The starting design is a 77-residue minibinder that lays two helices against the bacterial phosphate regulon regulator PhoB.

Target: MISQNFTIYIVEDDPDINEILEDNLWREGYRIRTFTDGLKAHDAIVKTPPDLIILDLNLPSMSGIELCKYVRANDTTAEIPIIMLTARSEEIDKIIGFEVGADDYVTKPFSPRELLARVRVHLKRSHKTAFSEFQQQHLRVNFSTHEIFVNEEAVELTPIQFKLLKHLIEAEGKAVSRQNLLDAIWGEDYFGDPRTVDVHITRLREKVDNEGKLILTVKGVGYRWNKN

Starting design: DEDEEEDERLMDVLLIIVMILKSLIRRIRRRGNGPGSRRILRILEIILFVVREAMRMIRRRRRMRRRRRRDRRDRDQ

Folding the sequences together gives this model.
Amino acid sequence: MISQNFTIYIVEDDPDINEILEDNLWREGYRIRTFTDGLKAHDAIVKTPPDLIILDLNLPSMSGIELCKYVRANDTTAEIPIIMLTARSEEIDKIIGFEVGADDYVTKPFSPRELLARVRVHLKRSHKTAFSEFQQQHLRVNFSTHEIFVNEEAVELTPIQFKLLKHLIEAEGKAVSRQNLLDAIWGEDYFGDPRTVDVHITRLREKVDNEGKLILTVKGVGYRWNKN
Amino acid sequence: DEDEEEDERLMDVLLIIVMILKSLIRRIRRRGNGPGSRRILRILEIILFVVREAMRMIRRRRRMRRRRRRDRRDRDQ
Repeated sequence: MISQNFTIYIVEDDPDINEILEDNLWREGYRIRTFTDGLKAHDAIVKTPPDLIILDLNLPSMSGIELCKYVRANDTTAEIPIIMLTARSEEIDKIIGFEVGADDYVTKPFSPRELLARVRVHLKRSHKTAFSEFQQQHLRVNFSTHEIFVNEEAVELTPIQFKLLKHLIEAEGKAVSRQNLLDAIWGEDYFGDPRTVDVHITRLREKVDNEGKLILTVKGVGYRWNKN
Repeated sequence: DEDEEEDERLMDVLLIIVMILKSLIRRIRRRGNGPGSRRILRILEIILFVVREAMRMIRRRRRMRRRRRRDRRDRDQ
């Protein structure tokens, strides 16, 4: 997936401001939708959720605070990063933003460069969340729904098998020791034998990696994901 | 090119000015409706209009520049 897949919604009542922000973000490779009305923006967010929302507090029909609250209350949109644009005192708007769940806020006037930098930070953070669907070779995994497909056929993993798979994929090819896997998945207070990991890896391989090409053993260390 | 980069910087500055003007207008509207406030608001709204017209002129200039570049590429194919 390339960075041009990220979609950003801009909710700002001034069309000229929207256009300049859209142009700056578009040049960075983002897909953009702009809204001048909070109610219309809310309907679009629910129907087709973006990867990030830039949201002005002073909107017609539905305030930016109200829109943020609705986005956070809906499980399908609750995790979308929201950057609020505010003209008011940082102290008051920050407190309000934290109560309604905004991820960041920017006081006006701001440069487009400042806004772009904050967008990059929040998309990078939420890219881990947007990494909800993973595909490599015969394997397709949705980490949000816990759906796993091997050669397009659904496969059931135990909770431990799923956690092992996710942890190895998230390590991005770095070797993970048996003890680190045990700690991460069974907990640091679990005093079981690290060889328990070997049993679960074997069972995981049987379900999703029967050719042994995705989950690699690193002799004397542990296991790693094959990114090739 | 230098002209496109200059227009980009100018648009960024004009954006900041628009945000400042809008903030001032809103603040004054909240504080009162006296004759002095209405005069100041009229002046600020005129300035905002002029700034927006400058932005529109620059946008037209940038569109024409992009059109000429596209036309050259199409002929060179």

All structures and effects on binding are computed estimates, untested by experiment. Residues belong to the binder unless marked as the target's.

On the first helix, Met11, Leu15 and Val18 cover target Ile17 and Ile20, while Ile16, Met19 and Ile20 meet the target loop around Pro109. Lys22 and several second-helix arginines pair with an acidic stretch that includes target Asp14, Asp16, Glu19 and Asp23.

## Candidate 1

Arg52Lys changes a second-helix residue that forms salt bridges with target Asp14 and Asp16. The modelled interface improves, making this the running best. Lysine keeps both bridges and packs against target Asp16, perhaps fitting more closely, while Glu4 gains a bridge to target Arg27.

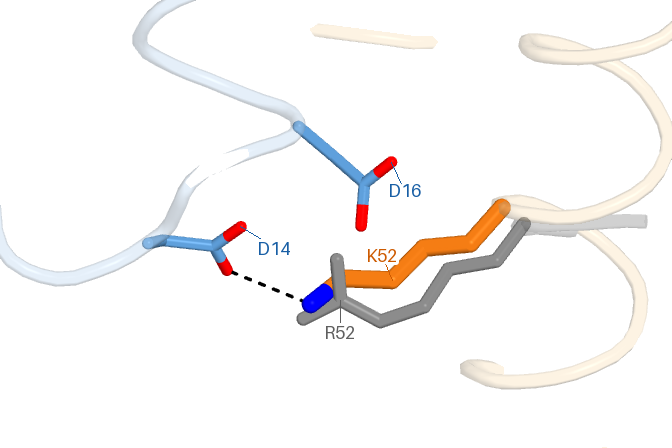
Arg52Lys beside target Asp14 and Asp16, with the old side chain gray, the new one orange and target residues blue. Here and below, any dashes link polar atoms that lie close in one sampled model; only those that persist from model to model count as bonds in the text.

## Candidate 2

Arg62Ile removes a charge that pairs with target Asp23 but lies near the positive target Arg27. The substitution is predicted to be neutral and is not kept. Isoleucine makes no lasting contact, so lost attraction and relieved repulsion may cancel.

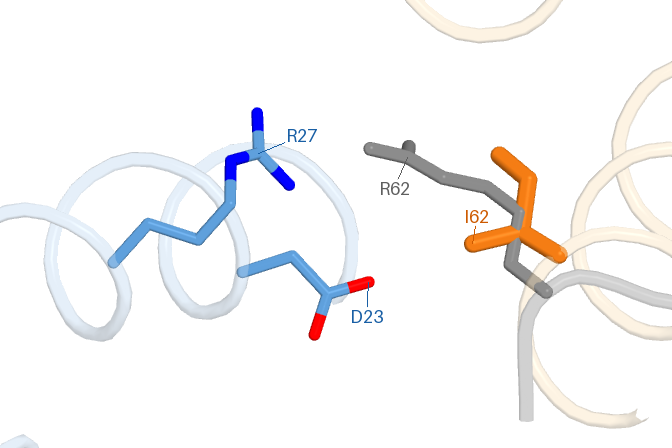
Arg62Ile near target Asp23 and Arg27.

## Candidate 3

Glu4Asp + Arg56Tyr + Arg59Tyr alters the salt-bridge partners of target Arg27, Asp16 and Glu19, respectively. It comes out far behind in the prediction and is dropped. No reliable binding position emerges. Losing two positive charges opposite the acidic stretch is a plausible cause, though no substitution is isolated.

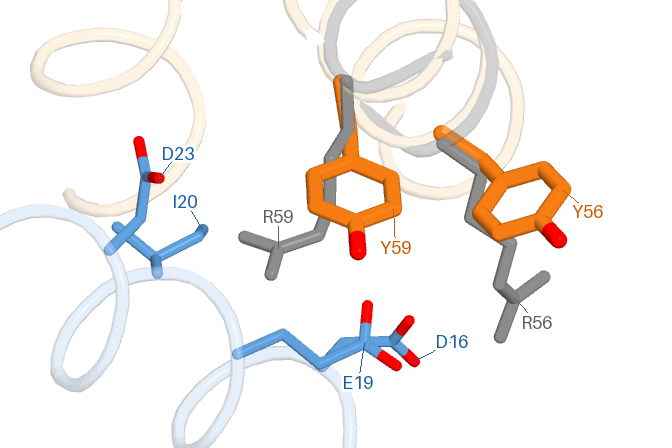
Arg59Tyr and Arg56Tyr, overlaid on the earlier pose, with target Asp16, Glu19, Ile20 and Asp23.

## Candidate 4

In Ile16Met + Met19Asn + Arg62Lys, the old residues touch target Pro109, target Lys108 to Phe110, and target Asp23, respectively. The set is predicted to be strongly deleterious and is discarded. The binder cannot be placed with confidence, possibly because short, polar asparagine cannot replace methionine's packing against the loop.

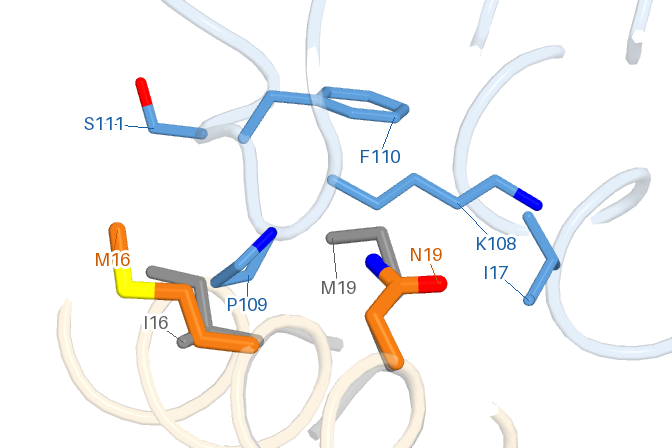
Met19Asn and Ile16Met with target Ile17 and Lys108 to Ser111.

## Candidate 5

Asp12Ile replaces a first-helix acid resting on target Pro112. The change is predicted to be harmless, and the running best stands. Isoleucine touches the same proline, apparently adding little, while Glu4 and Arg62 lose their salt bridges.

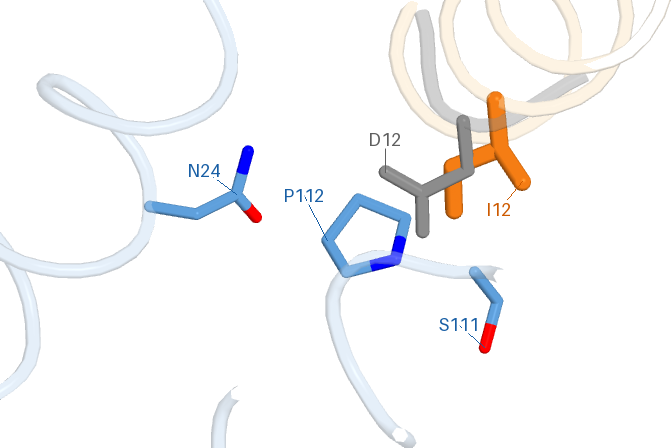
Asp12Ile with target Asn24, Ser111 and Pro112.

## Candidate 6

Asp12Phe puts an aromatic ring at the same site beside target Pro112. The modelled interface deteriorates, so aspartate stays. Phenylalanine also reaches target Ser111, and Arg62 loses its bridge. Since that loss was tolerated with isoleucine, the ring's bulk is the likelier problem.

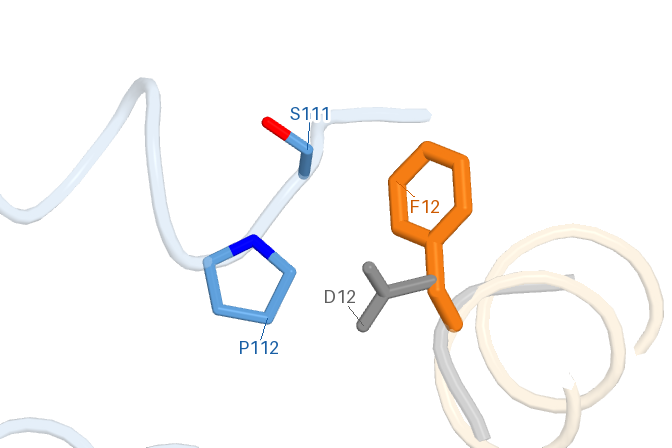
Asp12Phe at target Ser111 and Pro112, with the old binder overlaid on the new pose.

## Candidate 7

Ile16Lys introduces a charge where isoleucine leans on target Pro109. It is predicted to be beneficial and is carried forward. Lysine lies along target Pro109, Phe110 and Ser111. Its long, flexible chain probably follows the loop better, outweighing the bridges lost by Glu4 and Arg62.

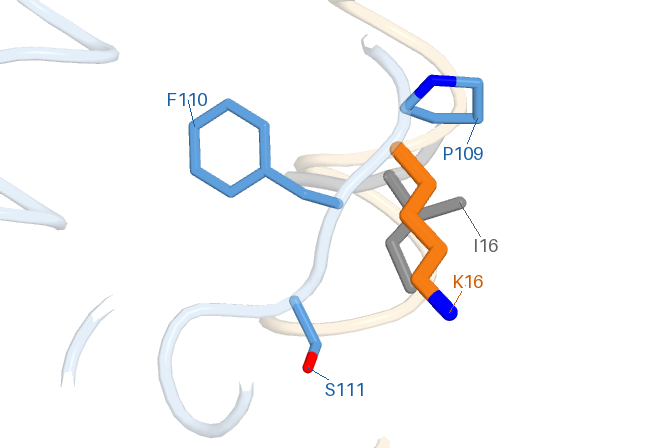
Ile16Lys beside target Pro109, Phe110 and Ser111.

## Candidate 8

Met19Val shortens the side chain lying against target Lys108, Pro109 and Phe110. Predicted to be very harmful, it is rejected. This change alone leaves no dependable placement, suggesting that hydrophobicity is insufficient here without methionine's reach and flexibility.

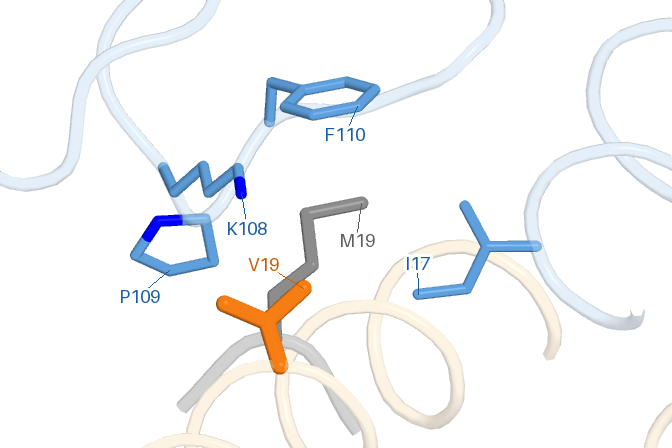
Met19Val with target Ile17 and Lys108 to Phe110.

## Candidate 9

Val18Phe + Ile20Thr + Arg66His changes the residues on target Ile17 and Pro109, plus an arginine with no stable partner. The modelled interface deteriorates sharply, and the set is dropped. Phe18 adds contact with target Asp16, while Thr20 and His66 only graze the target. The binder shifts, taking Met11 off target Ile20 and Leu15 off target Ile17, perhaps because the ring acts as a wedge.

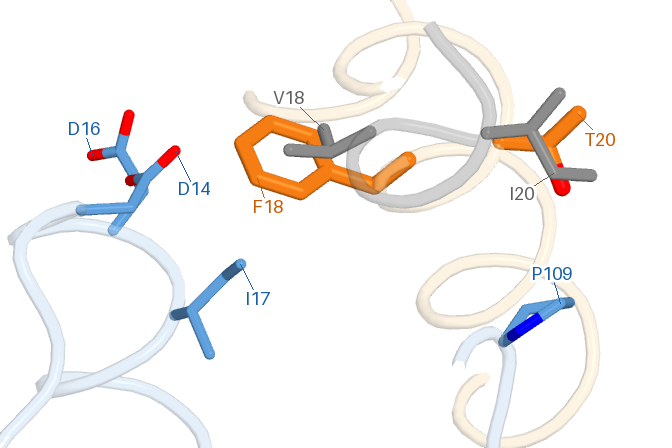
Val18Phe and Ile20Thr with target Asp14, Asp16, Ile17 and Pro109.

## Candidate 10

Glu8Leu + Met11Gln + Arg31Glu + Arg59Leu spans both helices. Glu8 pairs with target Arg27, Met11 touches target Ile20, Arg31 has no regular partner, and Arg59 pairs with target Glu19. The candidate comes out far ahead in the prediction and becomes the running best.

Leu59 spreads over target Glu19, Ile20 and Asp23, and Gln11 still touches target Ile20. Leu8 makes only glancing contact, Glu31 stays free, and Glu4 and Arg62 regain their bridges. Better burial of target Ile20 may explain the gain, but the credit belongs to the group.

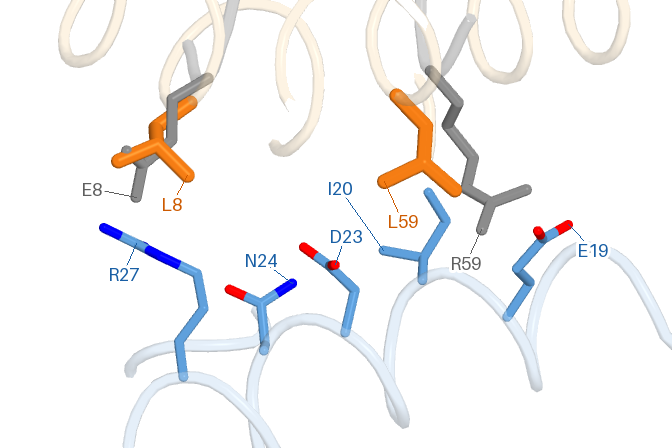
Arg59Leu and Glu8Leu with target Glu19, Ile20, Asp23, Asn24 and Arg27.

## Candidate 11

Ile20Met + Arg26Gln + Leu59Met + Arg62Asn alters packing on target Pro109, a faint touch on target Asn58, the new leucine contacts and the bridge to target Asp23. It is predicted to be deleterious and is set aside. Met20 keeps its contact, but Met59 misses target Asp23, and Gln26 and Asn62 disengage. Thinner coverage of the target helix may be responsible.

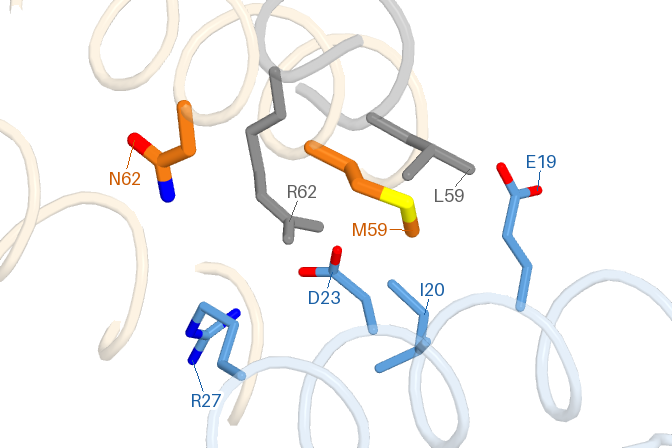
Leu59Met and Arg62Asn with target Glu19, Ile20, Asp23 and Arg27.

## Candidate 12

Next is Asp12Ser + Ser23Asp + Arg66His. Asp12 now rests on target Ser111 and Pro112, and Ser23 brushes target Ala87. Arg66 contacts target Asp23 and Trp26, close to the like charge of target Arg27. The combination is predicted to be helpful and is kept.

His66 packs against target Trp26 and Arg27, while Ser12 and Asp23 touch only lightly. Gln11 and Arg62 gain hydrogen bonds to target Asn24, and Arg62 exchanges its salt bridge for a backbone hydrogen bond with target Arg27. These bonds and reduced repulsion could both contribute.

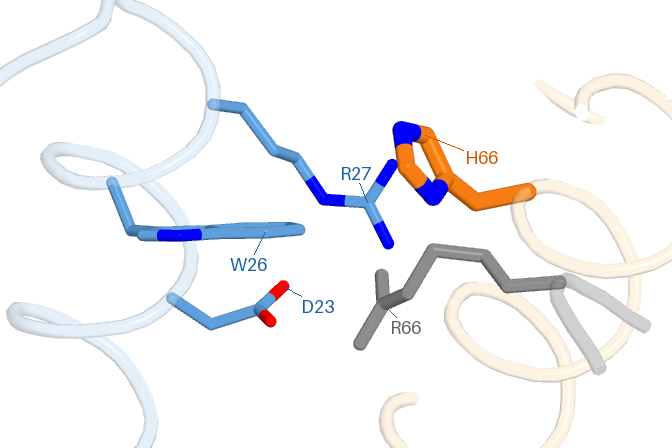
Arg66His with target Asp23, Trp26 and Arg27.

## Candidate 13

Met55Arg places a charge where the second helix covers target Asp16 and Ile20. The modelled interface deteriorates greatly, so methionine remains. Arginine adds bridges to target Asp16 and Glu19, but Gln11 and Leu59 leave target Ile20, and Gln11 loses its hydrogen bond. The extra charge pairs apparently cannot repay the disturbed packing.

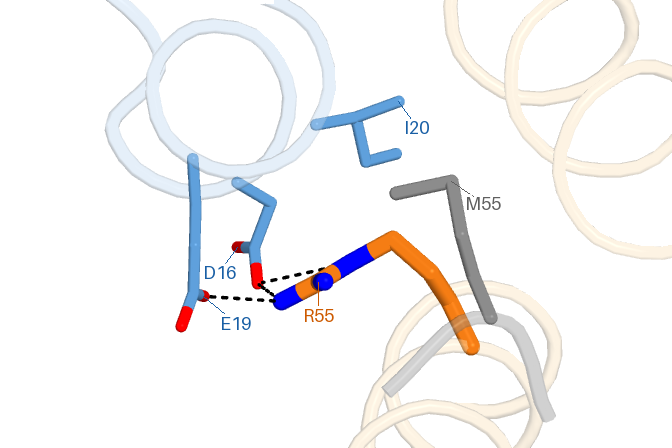
Met55Arg with target Asp16, Glu19 and Ile20.

## Candidate 14

Ile20Leu + Arg56Asn + Leu59Phe changes a contact with target Pro109, a bridge to target Asp16 and the leucine over target Ile20. It comes out behind in the prediction and is not retained. Leu20 and Phe59 keep the same partners, but Asn56 cannot form the bridge, and Arg62's hydrogen bonds disappear. These polar losses may account for the decline.

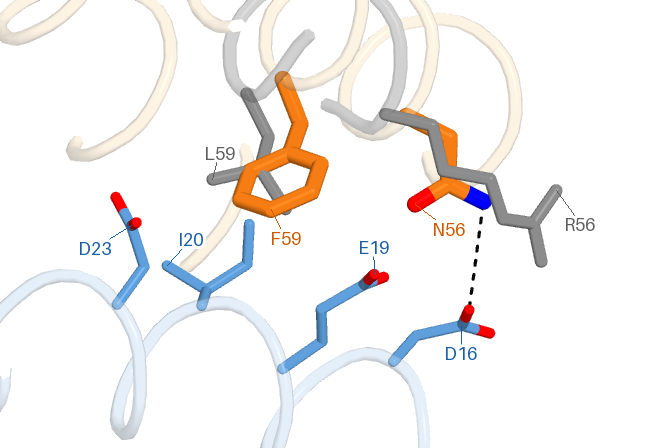
Leu59Phe and Arg56Asn with target Asp16, Glu19, Ile20 and Asp23.

## Candidate 15

Gln11Leu + Lys16Arg + Met19Phe replaces the glutamine on target Ile20 and Asn24 and two residues lining the target loop. The set is predicted to be highly deleterious and is discarded. Leu11 loses the hydrogen bond, Arg16 keeps only target Pro109, and Phe19 adds target Ile17 to its loop contacts. The lost interactions or the ring's rigidity could be at fault.

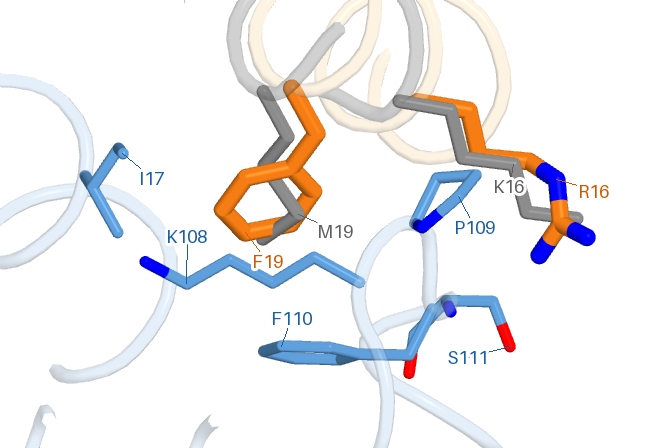
Met19Phe and Lys16Arg with target Ile17 and Lys108 to Ser111.

## Candidate 16

In Glu5Ser + Arg27Phe + Lys52Gly + Arg73Glu, the most engaged old residue is Lys52, which bridges target Asp14 and Asp16. Glu5 skims target Arg113, Arg27 sits near target Arg88, and Arg73 has no lasting contact. The candidate is predicted to be harmful and is dropped. Phe27 and Gly52 scarcely reach the target, and Ser5 and Glu73 stay clear. Losing the lysine's bridges probably outweighs a new one between binder Asp23 and target Arg88.

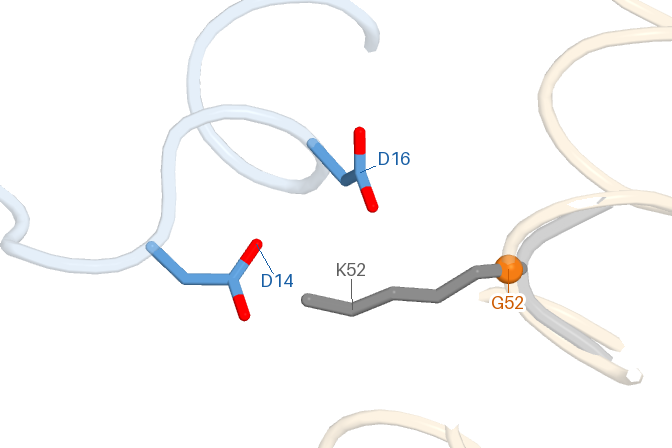
Lys52Gly with target Asp14 and Asp16.

## What the target wants

Candidate 12 is the overall best, far ahead of the start in the prediction. It carries Glu8Leu + Met11Gln + Asp12Ser + Ile16Lys + Ser23Asp + Arg31Glu + Arg52Lys + Arg59Leu + Arg66His.

Final design: DEDEEEDLRLQSVLLKIVMILKDLIRRIRREGNGPGSRRILRILEIILFVVKEAMRMILRRRRMRHRRRRDRRDRDQ

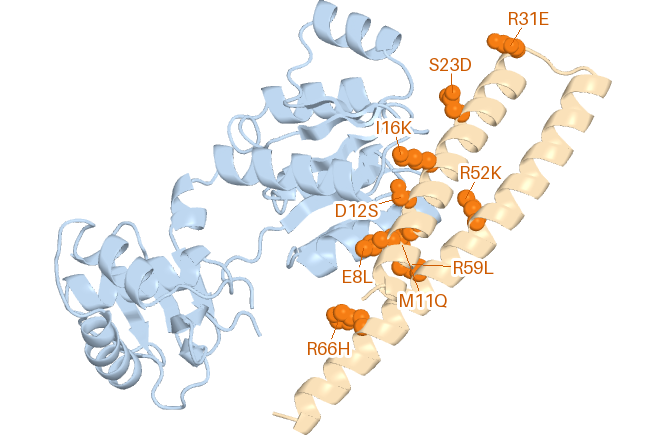
The final complex, with the target pale blue, the binder pale orange and side chains that differ from the start as orange spheres.

The predictions favor long, flexible side chains, Lys16 and Met19, along the target's Pro109 loop, and aliphatic cover from Leu15, Val18, Met55 and Leu59 over target Ile17 and Ile20. Around this core, they favor positive charges at 22, 52, 56 and 63 facing the acidic stretch, hydrogen bonding from 11 and 62 to target Asn24, and histidine at 66 against target Trp26. Single substitutions support the choices at 16, 19, 52 and 55, while the rest are inferred from grouped changes or modelled contacts.

The predictions disfavor shortening Met19, putting arginine at 55, adding an aromatic ring at 12 or possibly 18, and probably removing the charge at 52 or 56. Even on this acidic surface, they favor preserving the packing around target Ile20 over adding salt bridges.